A phenylalanine near the end of a helix stands out on our target, an XRE family transcriptional regulator. Around it lie a few other hydrophobic side chains, histidines and charged groups. The binder is a helical, 84-residue minibinder.

Target sequence: MKTAIDERILSLPRYLKKNGKIKRIQEFYDEVGISKQRFNKIKKQDISDINAHFTVEQIHKIGKAYDIDFNWIFGRADAEIKTKSKQ

Starting binder: MSKEEIKDKIAELSAKSMQRAPEEKIEERGAHWAEIEIIIVNALSKNKKLSKEDLSRIEELYAKISSVLTEEEKKEFLELLKKV

All structures and outcomes here are computed, with each effect judged by comparing modelled interfaces, and none is measured.

At the start, the binder's first helix meets target M1, K2 and the phenylalanine, F74. Its second runs past target F70, V56, H53 and N51. Each mutant edits the template, the best binder so far, and replaces it only if predicted to be better.

## Mutant 1

Is K7->I expected to keep, gain or lose binding?

Prediction: Likely to lose binding. Binder K7, in the first helix, rests against target M1 and hydrogen-bonds to the backbone of target K2. Isoleucine's side chain cannot donate that bond, which may be why no reliable pose emerges.

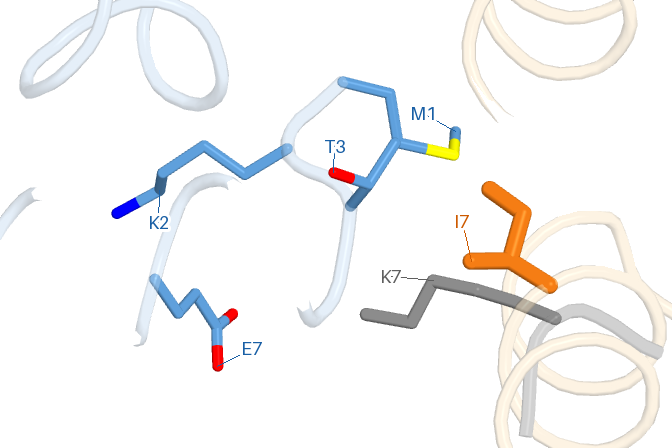
K7->I near target M1, K2, T3 and E7, with the old side chain gray, the new one orange and target residues blue. The close-ups each come from a single predicted structure, whose polar contacts are dashed; the text goes by what most predictions agree on, which may be fewer bonds.

## Mutant 2

Does K7->R + E12->D make the binder stick better?

Prediction: Yes, it improves binding, and this becomes the template. Arginine keeps both of lysine's contacts, while position 12, on the same helix, makes no lasting contact before or after. The contacts don't explain the gain, and neither edit can take sole credit.

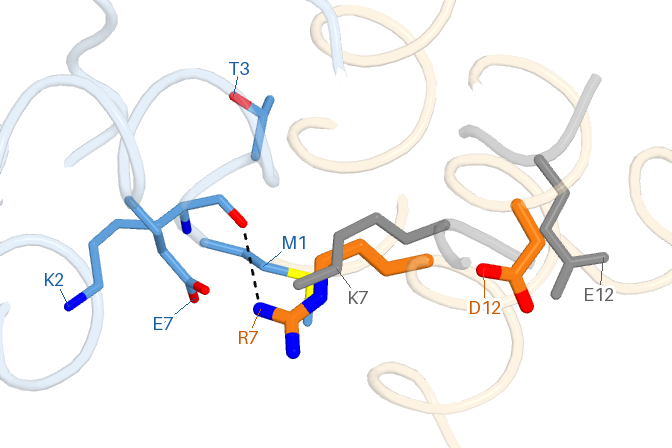
K7->R + E12->D, with target M1, K2, T3 and E7.

## Mutant 3

Is E4->H + I38->G an improvement?

Prediction: No, a regression. Binder E4 only brushes target M1, but I38, in the second helix, lies against target H53. Glycine removes that side chain and may loosen the helix. The mutant has no dependable pose, and either edit could be responsible.

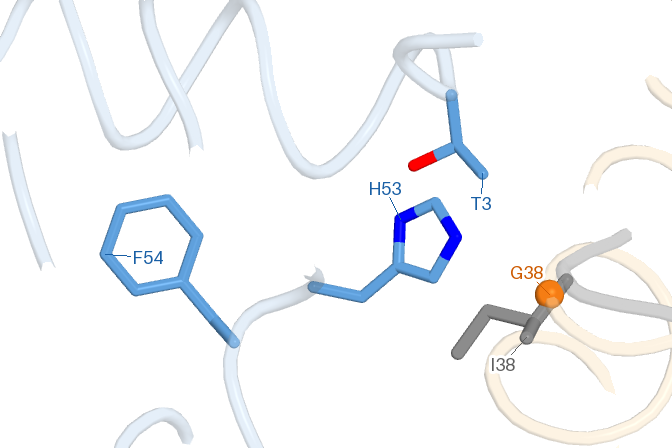
I38->G, with target T3, H53 and F54.

## Mutant 4

Should E4->A keep, gain or lose binding?

Prediction: Likely to keep it, so the template stays. The faint touch on target M1 disappears, and binder S14 gains a hydrogen bond to the backbone of target F74. The glutamate seems to contribute little at this stage.

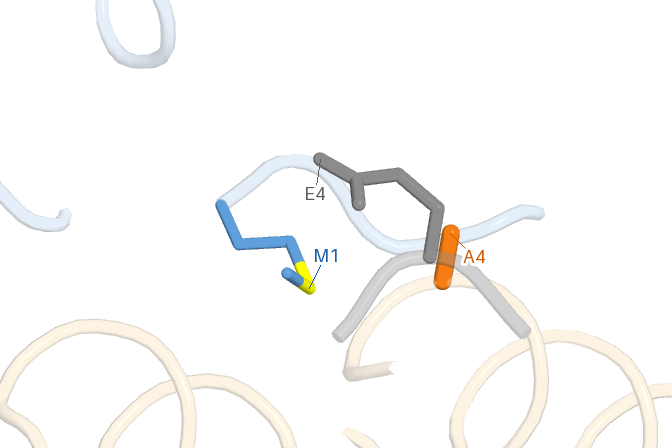
E4->A beside target M1.

## Mutant 5

Does G30->I + K46->R tighten binding?

Prediction: Yes, it improves binding, and both edits carry forward. In the second helix, G30 hardly reaches target F74, whereas isoleucine nestles against target I59, F70 and F74. Position 46 goes from grazing target N51 to no stable contact.

Filling the hydrophobic patch is the likelier explanation, though the edits are not tested apart. The gain comes even as binder E27 loses its salt bridge to target K64.

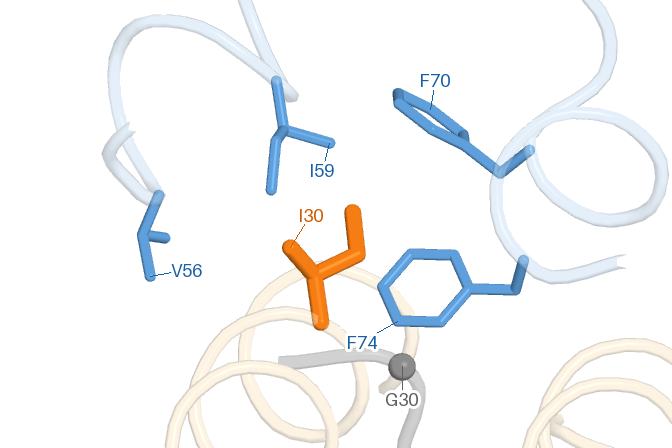
G30->I among target V56, I59, F70 and F74.

## Mutant 6

Does A34->G represent an improvement?

Prediction: No, a large regression. Binder A34, a turn beyond I30, lightly touches target I5, V56, I59 and F74. Glycine no longer reaches the valine or I59. Even one methyl group may matter in this hydrophobic spot, and glycine's flexibility could also weaken the helix.

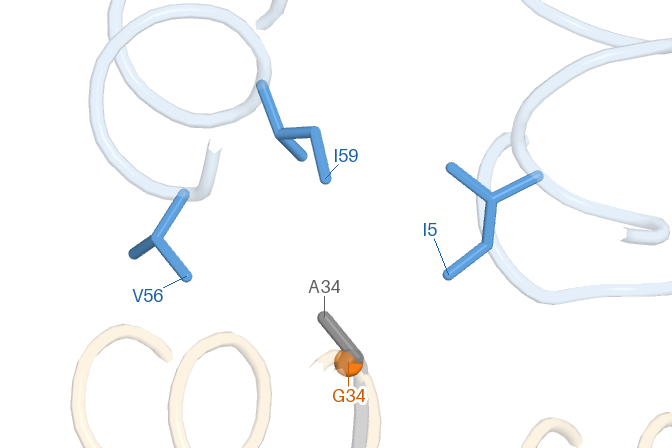
A34->G, with target I5, V56 and I59.

## Mutant 7

Will E27->K keep, gain or lose binding?

Prediction: Likely to gain a great deal, giving a new template. Binder E27, in the second helix, leans on target H60 and hydrogen-bonds to it. Lysine still leans there, but forms a salt bridge with target E57, so a positive charge appears to suit this spot better.

Elsewhere, binder A15 settles against target N71 and F74, and binder D12 bonds to the backbone of target A77. Binder N42 lets go of target N51 and H53.

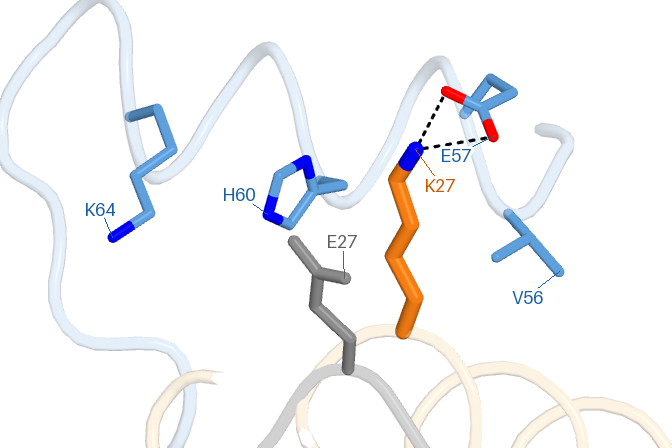
E27->K, with target V56, E57, H60 and K64.

## Mutant 8

Does R7->Q help the binder stick?

Prediction: No, it makes binding much worse. In this template, binder R7 also touches target T3 and forms a salt bridge with target E7. Neutral glutamine loses both, keeping the M1 contact and the K2 backbone bond. That suggests hydrogen bonding alone is not enough here, and that charge and reach matter.

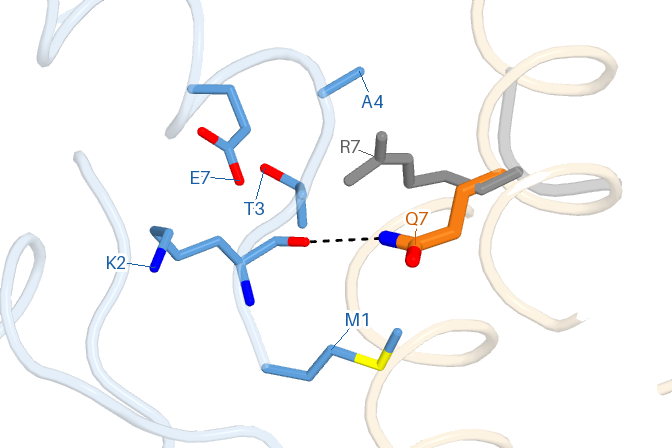
R7->Q, with target M1, K2, T3, A4 and E7.

## Mutant 9

Is S14->D a step forward?

Prediction: No, a severe regression, with no trustworthy pose. Binder S14, in the first helix, sits just within reach of target F74. A charged aspartate is probably costly to bury next to that aromatic ring.

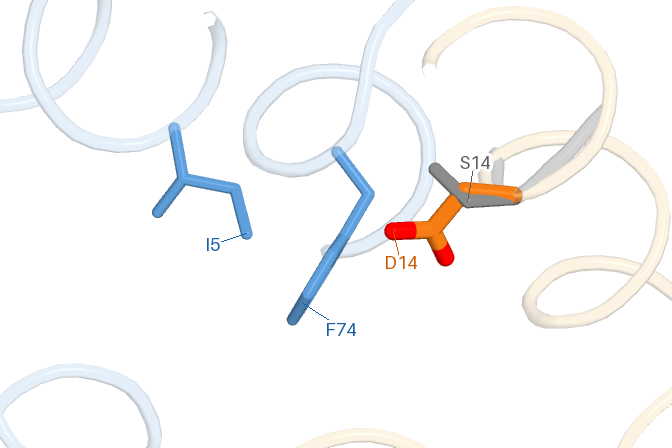
S14->D near target I5 and F74.

## Mutant 10

Is R7->W + A31->V likely to keep, gain or lose binding?

Prediction: Likely to lose a great deal. Tryptophan cannot replace arginine's salt bridge to target E7, and valine adds bulk where binder A31, in the second helix, already meets target V56. Either could explain the lack of a convincing pose.

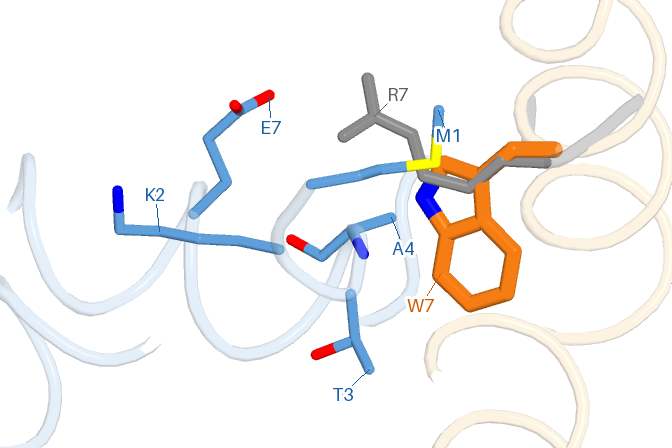
R7->W, laid onto the template's pose, with target M1, K2, T3, A4 and E7.

## Mutant 11

Does D12->E + A15->I strengthen binding?

Prediction: No, it makes binding far worse, and the pose shifts. Position 12 trades the backbone of target A77 for a hydrogen bond to target N51. Position 15 leaves target N71, F74 and R76 for V56. Isoleucine may be too big for alanine's niche, though the longer acid could contribute too.

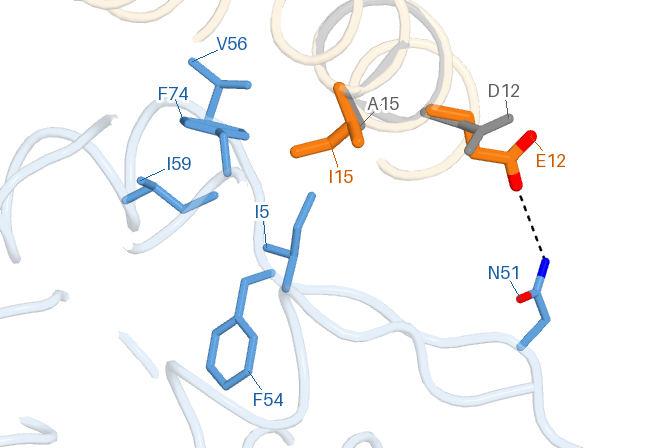
D12->E + A15->I, with the old binder laid onto the new pose, near target I5, N51, F54, V56, I59 and F74.

## Mutant 12

Does E23->G + I38->E improve on the template?

Prediction: No, a major regression. These second-helix edits remove E23's salt bridge to target K64 and I38's packing against target H53. The binder docks differently, with the backbone of G23 bonded to target N71 and E38 finding no lasting partner. Both losses plausibly count.

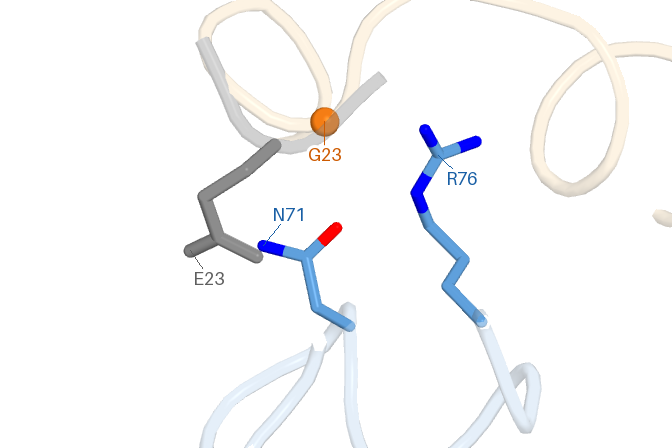
E23->G, with the old binder laid onto the new pose, near target N71 and R76.

## Mutant 13

Should A31->T + I38->A keep, gain or lose binding?

Prediction: Likely to lose heavily, with no reliable pose. Threonine brings a branched, polar group up to target V56, while alanine offers target H53 much less surface. Every replacement of binder I38 has fared worse, but always alongside another edit.

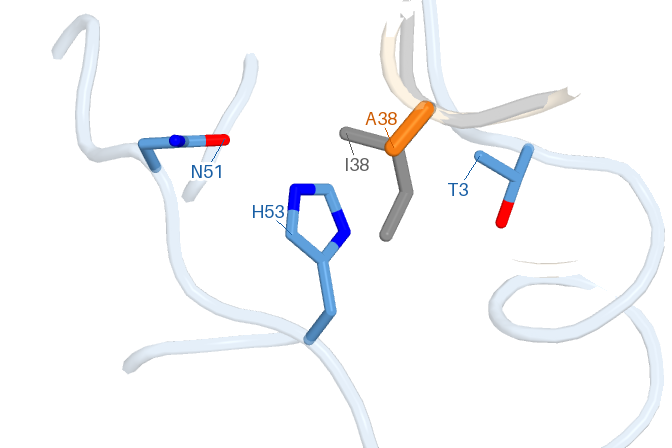
I38->A, laid onto the template's pose, with target T3, N51 and H53.

## Mutant 14

Does K27->R + A31->V give a better grip?

Prediction: No, it makes binding much worse. Arginine keeps the salt bridge to target E57 but loses the contact with H60, and valine still touches target V56. So little changes that the size of the drop is hard to explain, though crowding at position 31 is possible.

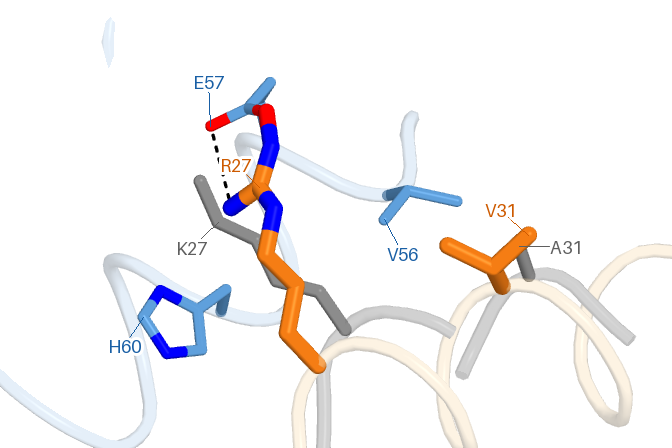
K27->R + A31->V, with target V56, E57 and H60.

## Mutant 15

Is R7->D + I30->V an improvement?

Prediction: No, a large regression, in a different pose. Aspartate gives up arginine's contacts and lands on target T55, perhaps repelled by target E7. The shorter valine retains target H60, F70 and F74 but loses V56 and I59. The two effects cannot be separated.

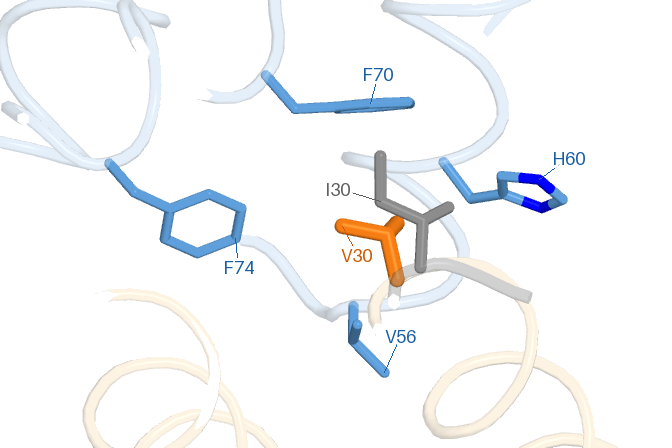
I30->V, with the old binder laid onto the new pose, near target V56, H60, F70 and F74.

## Mutant 16

Will Q19->Y + A31->V keep, gain or lose binding?

Prediction: Likely to lose a lot, with no credible pose. Binder Q19, in the first helix, only skims target N71 and R76, and tyrosine may not fit there. Valine at 31 recurs in several poor mutants, which casts suspicion on it without isolating it.

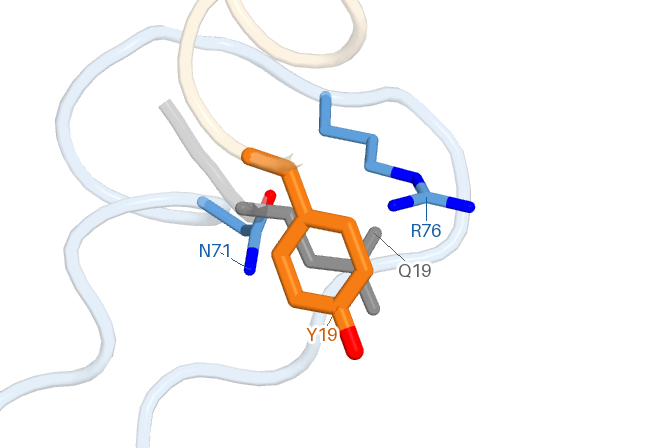
Q19->Y beside target N71 and R76.

## Mutant 17

Does I26->K + W33->I make the binder stick better?

Prediction: No, it makes binding far worse. In the second helix, lysine abandons I26's contact with target F70, while isoleucine at 33 still meets target F74 with a smaller side chain. Binder E23 also loses its salt bridge to target K64. Thinner hydrophobic cover over the phenylalanines is a plausible cause.

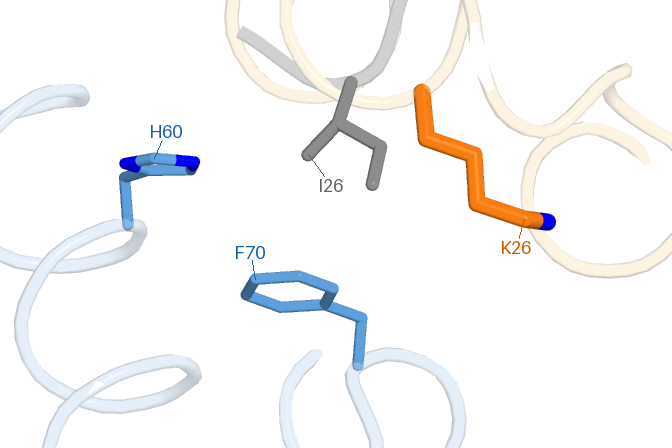
I26->K, with target H60 and F70.

## The final design

Mutant 7 is the best overall, carrying K7->R + E12->D + E27->K + G30->I + K46->R. It is predicted to bind far better than the start, through a confidently modelled interface in which binder R46 now pairs with target D49.

Final binder: MSKEEIRDKIADLSAKSMQRAPEEKIKERIAHWAEIEIIIVNALSRNKKLSKEDLSRIEELYAKISSVLTEEEKKEFLELLKKV

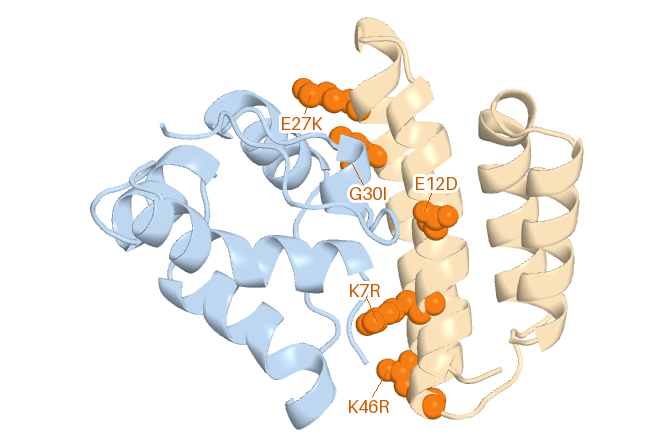
The final complex, with the target pale blue, the binder pale orange and side chains that differ from the start as orange spheres.

## What this target wants

The predictions favor hydrophobic cover around target F70 and F74, supplied by binder M18, I26, I30 and W33, with I30 also reaching target V56 and I59. Close by, they favor small residues: serine at binder 14 and alanine at 15, 31 and 34. Isoleucine at binder 38 appears to suit target H53.

Around that core, they favor complementary charges: binder R7 for target E7 and the K2 backbone, binder K27 for target E57, and binder E23 for target K64.

Single edits argue against losing the positive charge at binder 7, placing an acid at 14 or 27, and putting glycine at 34. Paired edits suggest, less firmly, avoiding extra bulk at 15 and 31, or trading away the large hydrophobic side chains at 26, 30, 33 and 38.